Reshaping an antibody against a PqqD family chaperone

A glutamine on a helix, with hydrophobic side chains and acidic residues around it, marks this site on the target, a lasso peptide biosynthesis PqqD family chaperone from Bacillaceae. The binder is an antibody Fv. All structures and binding effects here are computed predictions, not laboratory measurements.

Target sequence: MHSVHNLSVESMINRNLGFFASDMGGEKVLLSIDSGKYYNLGEIGGQIWDLIESKCSVNNLIETLTTEFAIEQDQCEVQVLEFLESLYKEGLIEIHEI

Starting antibody: VH: QVQLQQSGPGLVKPSQTLSLTCTVAGGPILKRGAYWSWIRQPAGKGLEWIGRIDDKGNTNYNPSLKSRVTISVDTSKNQFSLRLSSVTAEDTAVYYCARDTPSFFGNGYSLDVWGKGTTVTVSS VL: AIRMTQSPSSLSASVGDRVTITCQASQDIGDALNWYQQKPGKAPKLLIYVADRLHTGVPSRFSGSGFGTDFTFTISSLQPEDIATYYCQQDYSDPVTFGQGTKLEIK

Backbone model:
């Protein structure tokens, strides 16, 4: 498991392979093909998962979320970074620094 | 930053309808995930949730008030409103509007932006 | 409706003291618990959401903990500007309900 202490708004992120995604009651659930583990990302987490289908910057993700959802820029940044760090620790995404 | 600006009369006679309006400044009222909520507080007492409305017009009301409450949104004015019918002295309180915003974590909302409040007195 | 019971109803403490307020839900609400500060004559202000997460701009001396039915709000070192009434609030199910409040005074 790689350290996530370098995650910042300038970081680029992408999904790791090996997960099936399903919508269950408006919430996104992932199934690891290799381990059989389930990950419930919830509604907003599911939207984040969809937005990172292609490699993207955390800044672009934040801009999209603040445009679409009723959340302030600074609060969105804090929550997105924390959420992405948790995904990284579980091996769901990769983080690339510039 | 989103700010909430309250307006409406401070004095209402018994049996009439209380009508308050909350204007959203610094952002559009139609955004996903938000509820627009009304809360009241009688002098020296605690907070009572009245109800809320989402961006699609769906409402949830406190059952104790449900028969008398209407919450609505006017997107052209960037406003949401409270109507409380058949008021009595028991409806005297400070009325707050607030934005209810979802967390990315857990399944919950929090009232992260509040209006300054409108003191409403129900008196002859 | 889910009843939220705060303890104590009021307390008096000195600047620098550690202050603890508890909130008990009448049923399991998971982590769907928020804390608000209301200064005299002002609207409530969100401090803590999802039981233990600090709202942006809130000083780090404030913290929350708990899960299920028992929740705790703490001020690690009381400051003069912390005179207020504090409310817990569940958002687990409608109707949304608040605790009765805890009035905090400075000696």
């Amino acid at each position: 498991m790689h350290s996530v202490h370098n995650l910042s708004v300038e970081s680029m992120i992408n999904r790791n392979l090996g997960f099936f995604a399903s919508d269950m009651g408006g919430e996104k659930v992932l199934l690891s093909i290799d381990s059989g583990k389930y990950y419930n990302l919830g509604e907003i987490g599911g939207q984040i998962w969809d937005l990172i289908e292609s490699k993207c910057s955390v800044n672009n993700l934040i801009e999209t979320l603040t445009t679409e959802f009723a959340i302030e820029q600074d609060q969105c940044e804090v929550q997105v970074l924390e959420f992405l760090e948790s995904l990284y620790k579980e091996g769901l995404i990769e983080i690339h620094e510039i | 930053q989103v700010q909430l600006q309250q307006s409406g009369p401070g004095l209402v006679k018994p049996s009439q309808t209380l009508s308050l309006t909350c204007t959203v400044a610094g952002g559009p009222i139609l955004k996903r995930g938000a509820y627009w909520s009304w809360i009241r507080q009688p002098a020296g007492k605690g907070l009572e949730w009245i109800g809320r409305i989402d961006d699609k017009g769906n409402t949830n009301y406190n059952p104790s008030l449900k028969s008398r409450v209407t919450i609505s949104v006017d997107t052209s004015k960037n406003q949401f409103s409270l109507r409380l019918s058949s008021v009595t002295a028991e409806d005297t309180a400070v009325y707050y509007c607030a934005r209810d915003t979802p967390s990315f974590f857990g399944n919950g909302y929090s009232l992260d932006v509040w209006g300054k409040g409108t003191t409403v007195t129900v008196s002859s | 409706a889910i009843r939220m019971t705060q303890s104590p109803s009021s307390l008096s403490a000195s600047v620098g003291d550690r202050v603890t307020i508890t909130c008990q839900a009448s049923q399991d609400i998971g982590d769907a618990l928020n804390w608000y500060q209301q200064k005299p004559g002002k609207a409530p202000k969100l401090l803590i959401y999802v039981a233990d997460r600090l709202h942006t701009g809130v000083p780090s001396r404030f913290s929350g903990s708990g899960f299920g039915t028992d929740f705790t709000f703490t001020i690690s070192s009381l400051q003069p500007e912390d005179i207020a009434t504090y409310y817990c609030q569940q958002d687990y199910s409608d109707p949304v309900t608040f605790g009765q409040g805890t009035k905090l005074e400075i000696k």

H: and L: mark the antibody's heavy and light chains, each numbered sequentially, and target residues have no prefix. At the start, CDR-H3 sets H:F104 among I44, I48, L65, I71 and V80, with its backbone hydrogen-bonded to that glutamine, Q79. Each mutant is built on and compared with the current lead, the best design so far.

What does H:F105→W do in CDR-H3? It is predicted to impair binding. The phenylalanine rests against E82 and F83. Tryptophan may be too bulky there, but the mutant cannot be placed reliably on the target.

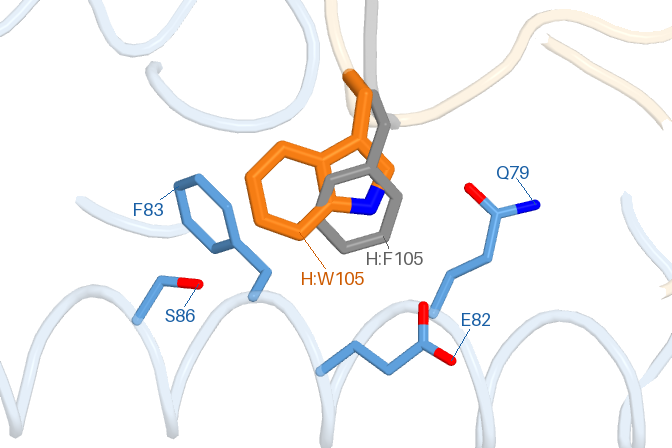
H:F105→W near Q79, E82 and F83, with the old side chain gray, the new one orange and target residues blue. Here and below, any dashes link polar atoms that lie close in one sampled model; the discussion ignores those that don't recur across predictions.

How does H:K31→R/H:R99→Y/H:F104→Y fare? It is far inferior by the score, and its pose is uncertain. The swaps remove the charge that pairs H:R99 with E72 and add a hydroxyl to a ring in largely hydrophobic surroundings. Either could be costly.

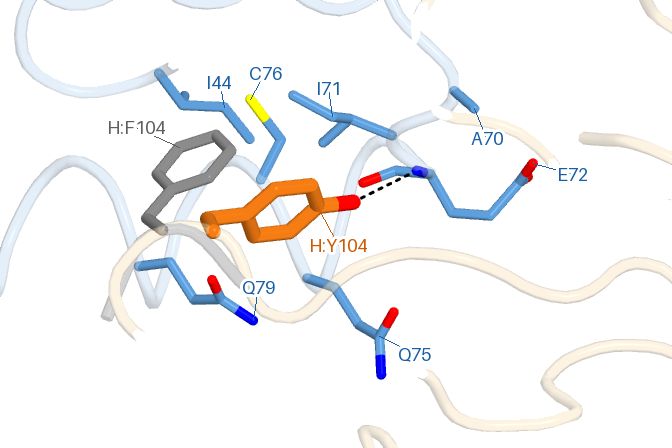
H:F104→Y with I44, I71, C76 and Q79.

What about H:K31→V/H:R99→F/H:P102→L? Predicted binding diminishes. Valine cannot keep the lysine's hydrogen bond to the T66 backbone, nor phenylalanine the E72 salt bridge. With no dependable pose, the effect of replacing the proline beside I44 is unclear.

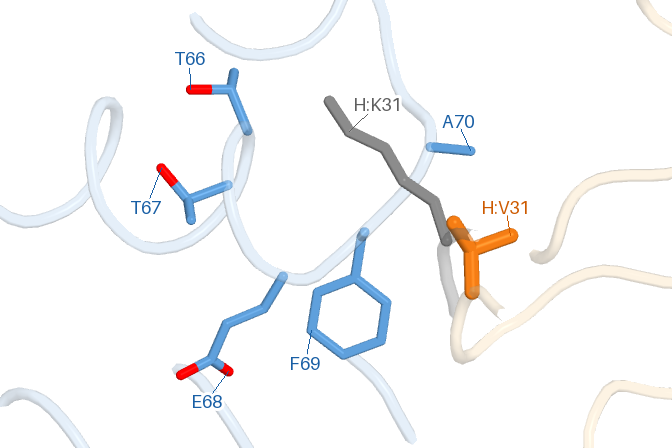
H:K31→V beside T66, F69 and A70.

How does the conservative set H:K31→R/H:F105→Y/L:Y49→F compare? It is inferior by the score. The original residues touch F69 and A70, E82 and F83, and Q79, respectively. The new contacts are too uncertain to single out a cause.

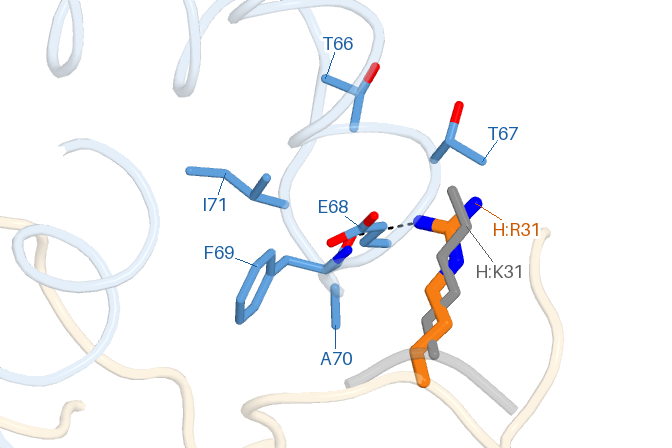
H:K31→R along the target stretch from T66 to I71.

What follows from H:F104→I/H:F105→I? The pair is predicted to boost binding greatly and becomes the current lead. H:I104 keeps I44, I71 and the Q79 bond while reaching F83. H:I105 still meets E82 and F83 and adds a backbone hydrogen bond to Q79. Smaller, branched side chains may seat the loop better, though neither swap is tested alone.

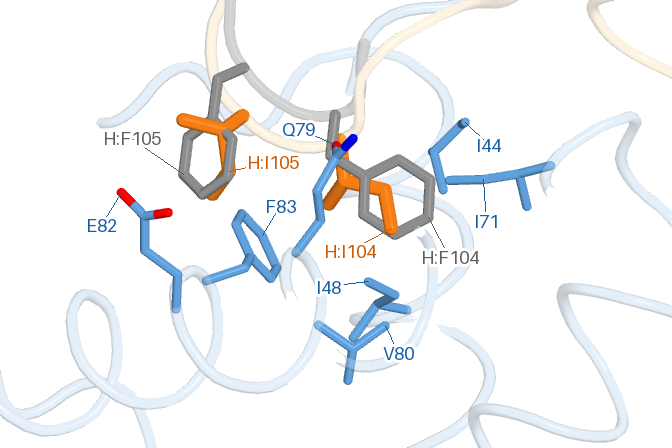
H:F104→I/H:F105→I among I44, I71, Q79, E82 and F83.

Does H:R32→V/H:N107→G make a difference? It is predicted to diminish binding. In CDR-H1, valine retains the backbone bonds to E68 and A70 but gives up the arginine's salt bridges with E43 and E68. H:N107 only grazes E27 and G42, so the lost charge seems the likelier cause, although glycine may also loosen CDR-H3.

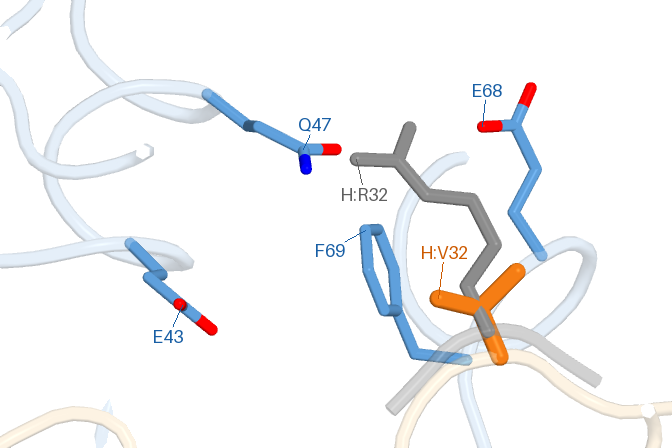
H:R32→V with E43, E68 and F69.

Where does H:G33→Y/H:T101→G/L:Y49→R land? It is about level by the score, so the current lead stays. The new tyrosine reaches I44, Q47 and F69, while H:G101 lets go of I71 and L:R49 lacks the framework tyrosine's hydrogen bonds to Q75 and Q79. Gains and losses may cancel.

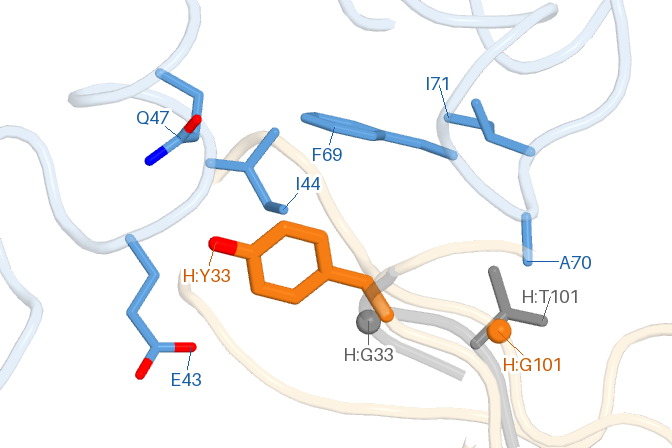
H:G33→Y/H:T101→G near I44, Q47, F69 and I71.

What comes of H:G108→L/L:H55→F/L:D91→S? This mutant is far superior by the score, and all three swaps carry forward. In CDR-L2, phenylalanine lies against Q75, which histidine only brushes, and elsewhere H:I104 picks up I48. The other two positions make no lasting target contact before or after, so contacts explain the gain only in part.

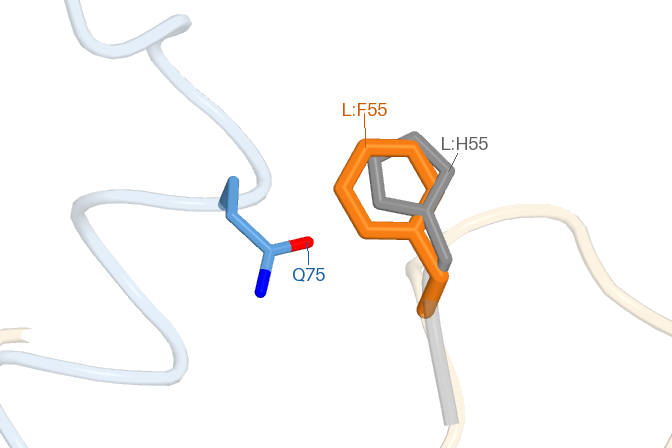
L:H55→F beside Q75.

And H:I105→F/L:F55→L? These swaps are predicted to impair binding severely. Both positions keep their partners, and H:F105 even adds Q79, but L:T56 loses its hydrogen bond to D74 and its packing against Q75. The changed shapes may shift how the light chain sits.

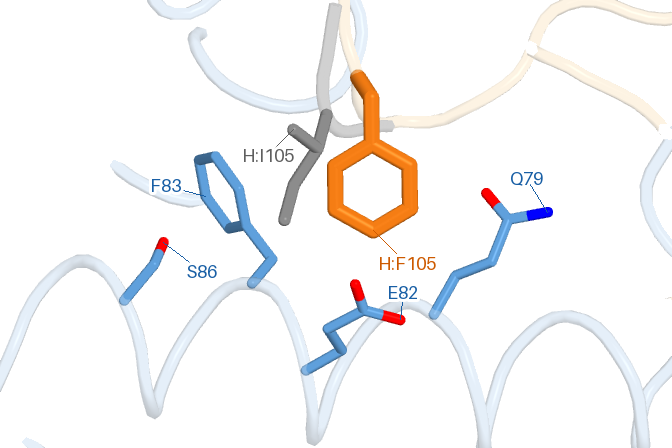
H:I105→F with Q79, E82 and F83.

What does H:R99→H do by itself? It is predicted to diminish binding. Histidine still touches A70, but the salt bridge from this end of CDR-H3 to E72 disappears. Being shorter and mostly neutral, histidine is probably a poor partner for that glutamate.

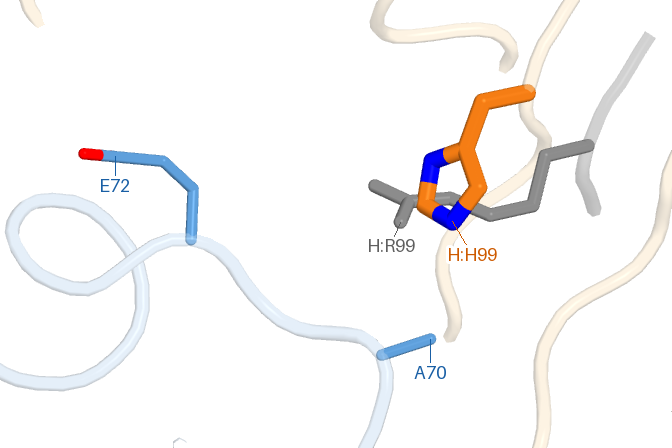
H:R99→H next to A70 and E72.

How does H:R99→L/L:R53→Y/L:F55→Q turn out? By the score it is far inferior. The salt bridges to E72 and E82 both vanish, although tyrosine still leans on E82 and glutamine hydrogen-bonds to Q75. Neutral contacts apparently cannot stand in for charge pairing on this acidic surface.

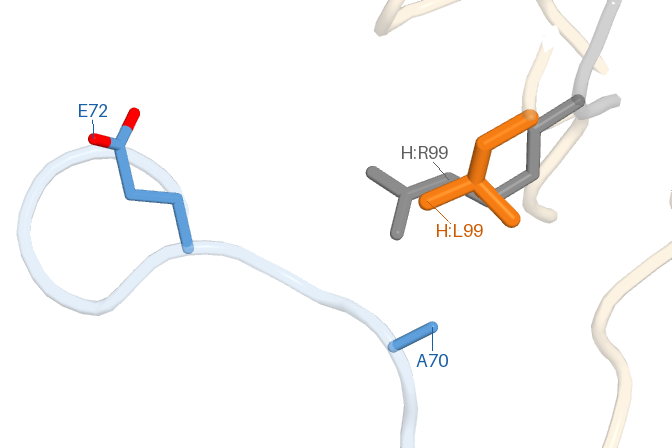
H:R99→L next to A70 and E72.

What happens with H:G33→M? Predicted binding is essentially unchanged, and the swap is not kept. Methionine fills space against E43, I44 and F69, where glycine makes little contact, but neighbouring H:R32 loses its backbone bond to A70. The extra packing may come at that neighbour's expense.

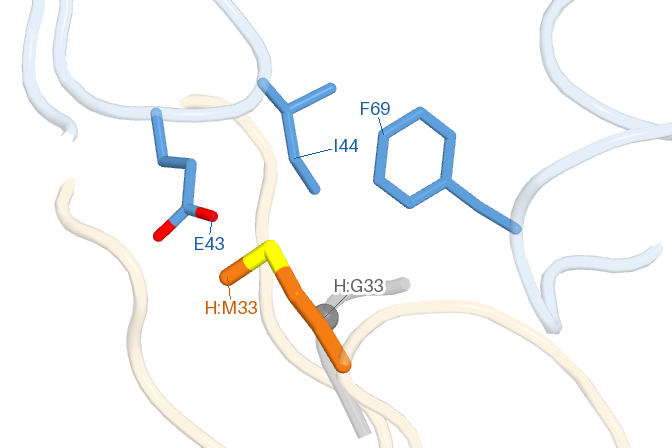
H:G33→M with E43, I44 and F69.

What is the effect of L:Y49→L/L:F55→Y/L:T56→N? It is predicted to diminish binding sharply. Leucine loses the hydrogen bond to Q75 and scarcely reaches Q79. Asparagine still bonds to D74 but drops threonine's packing against Q75 and V78, while L:Y55 stays on Q75. A looser hold on this helix is a plausible cause.

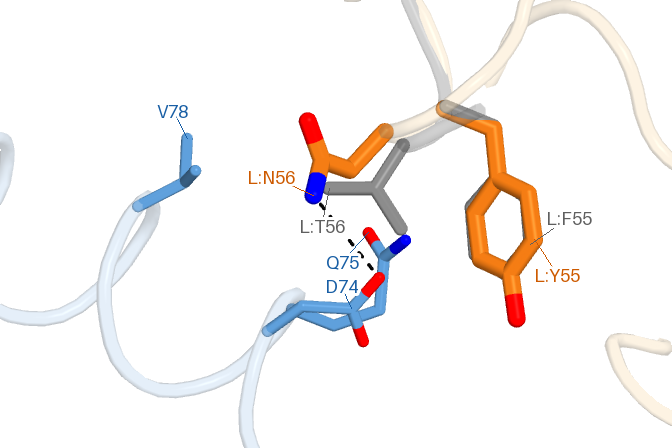
L:F55→Y/L:T56→N near D74, Q75 and V78.

How does H:S103→R perform? It is far inferior by the score. Arginine, like serine, hardly meets the target, yet L:Y49 loses its hold on Q75 and H:D112 ends up near the like-charged E72. The long side chain seems to disturb its surroundings without finding an acidic partner.

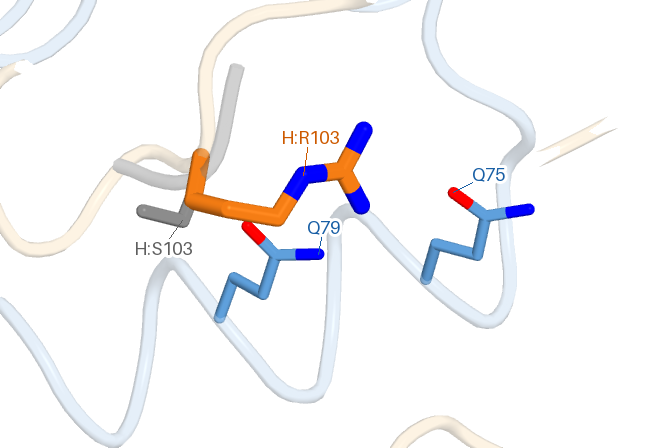
H:S103→R beside Q75 and Q79.

What of H:I104→F/H:N107→R? Predicted binding is strongly impaired. Phenylalanine gains I71 and C76 but leaves F83. Arginine trades the asparagine's E27 hydrogen bond and G42 contact for a salt bridge with E43. The displaced contacts may matter more than the new ones, though the two effects cannot be separated.

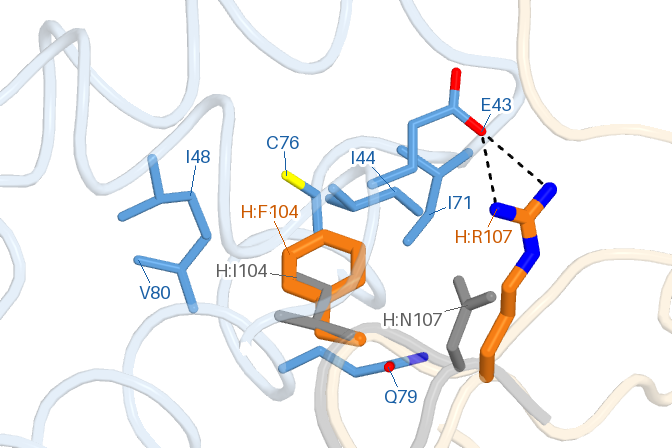
H:I104→F/H:N107→R among E43, I44, I71, C76 and Q79.

What does H:P102→L do alone? It is predicted to improve binding and joins the current lead. Proline only skims I44 and Q79, whereas leucine settles against E43 and I44. H:R99 also gains a hydrogen bond to the A70 backbone, and H:T101 reaches I71. The earlier setback with this swap may therefore reflect its companion swaps or the different background.

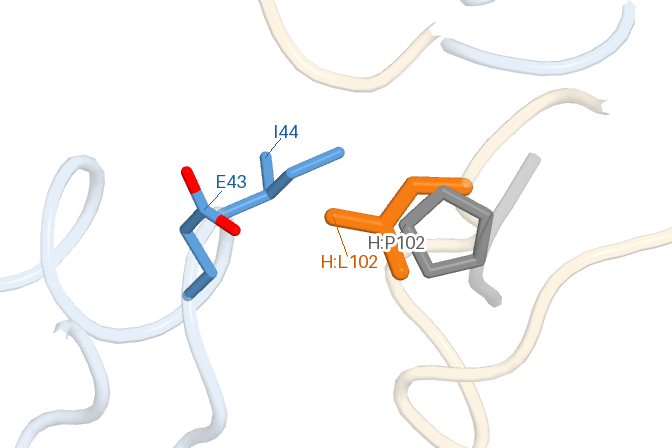
H:P102→L beside E43 and I44.

How does L:F55→Y/L:T56→V compare? It is roughly equal by the score and is not adopted. Tyrosine keeps the ring on Q75. Valine gives up threonine's side-chain hydrogen bonds but preserves packing against D74 and Q75, and its backbone bonds to Q75. Shape may count for more here than the hydroxyl.

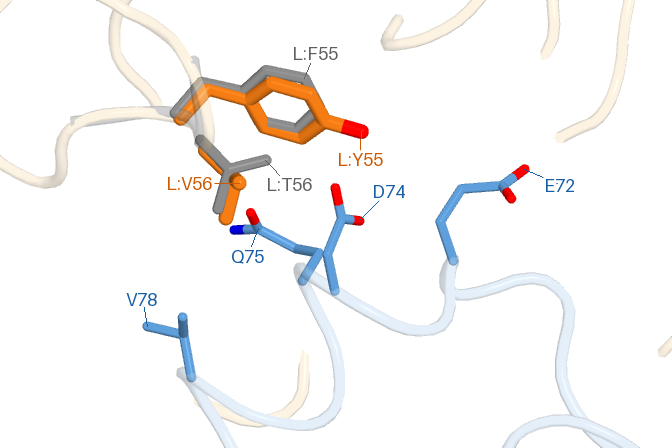
L:F55→Y/L:T56→V with D74, Q75 and V78.

What results from H:L102→T/L:Y49→W? The pair is predicted to impair binding greatly. Threonine keeps I44 but loses E43, and tryptophan touches Q79 without the tyrosine's hydrogen bonds to Q75 and Q79. The bond from H:R99 to A70 also goes. Either swap could be responsible.

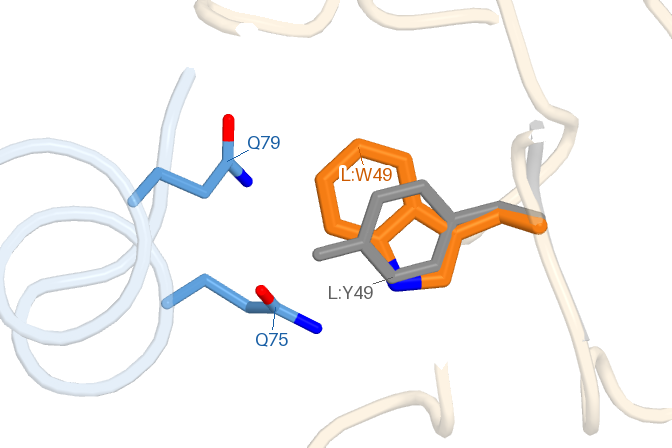
L:Y49→W beside Q75 and Q79.

The best design overall carries H:P102→L/H:F104→I/H:F105→I/H:G108→L/L:H55→F/L:D91→S. It is far superior to the start by the score, and its interface is modelled with confidence.

Final antibody: VH: QVQLQQSGPGLVKPSQTLSLTCTVAGGPILKRGAYWSWIRQPAGKGLEWIGRIDDKGNTNYNPSLKSRVTISVDTSKNQFSLRLSSVTAEDTAVYYCARDTLSIIGNLYSLDVWGKGTTVTVSS VL: AIRMTQSPSSLSASVGDRVTITCQASQDIGDALNWYQQKPGKAPKLLIYVADRLFTGVPSRFSGSGFGTDFTFTISSLQPEDIATYYCQQSYSDPVTFGQGTKLEIK

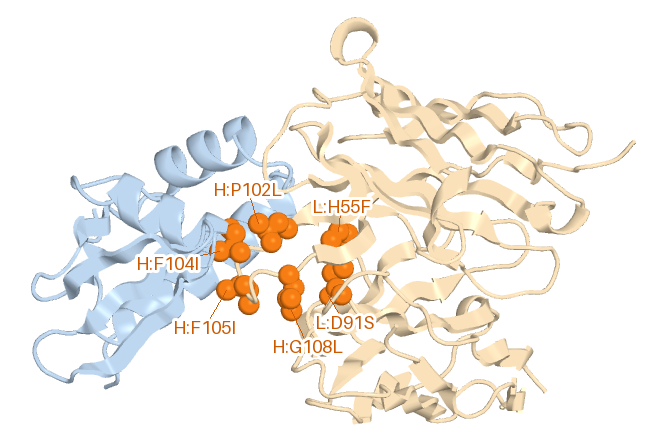
The whole final complex, with the target pale blue, the antibody pale orange and side chains that differ from the start as orange spheres.

The predictions favor an aliphatic centre in CDR-H3: H:L102 against E43 and I44, H:I104 among I44, I48, I71, V80 and F83, and H:I105 against E82 and F83, with both isoleucine backbones bonded to Q79. Around it they favor arginines with acidic partners, pairing H:R32 with E43 and E68, H:R99 with E72, and L:R53 with E82. Along the helix they favor L:Y49 hydrogen-bonded to Q75 and Q79, an aromatic ring like that of L:F55, and a small branched residue like L:T56.

Designs fare worse in the predictions when they put aromatics in place of the two isoleucines, remove salt bridges, or crowd the H:S103 position with arginine, and enlarging H:G33 shows no net benefit. Many of these preferences rest on combined swaps, so the firmest are those tested singly, such as keeping H:R99 and H:S103 and choosing H:L102.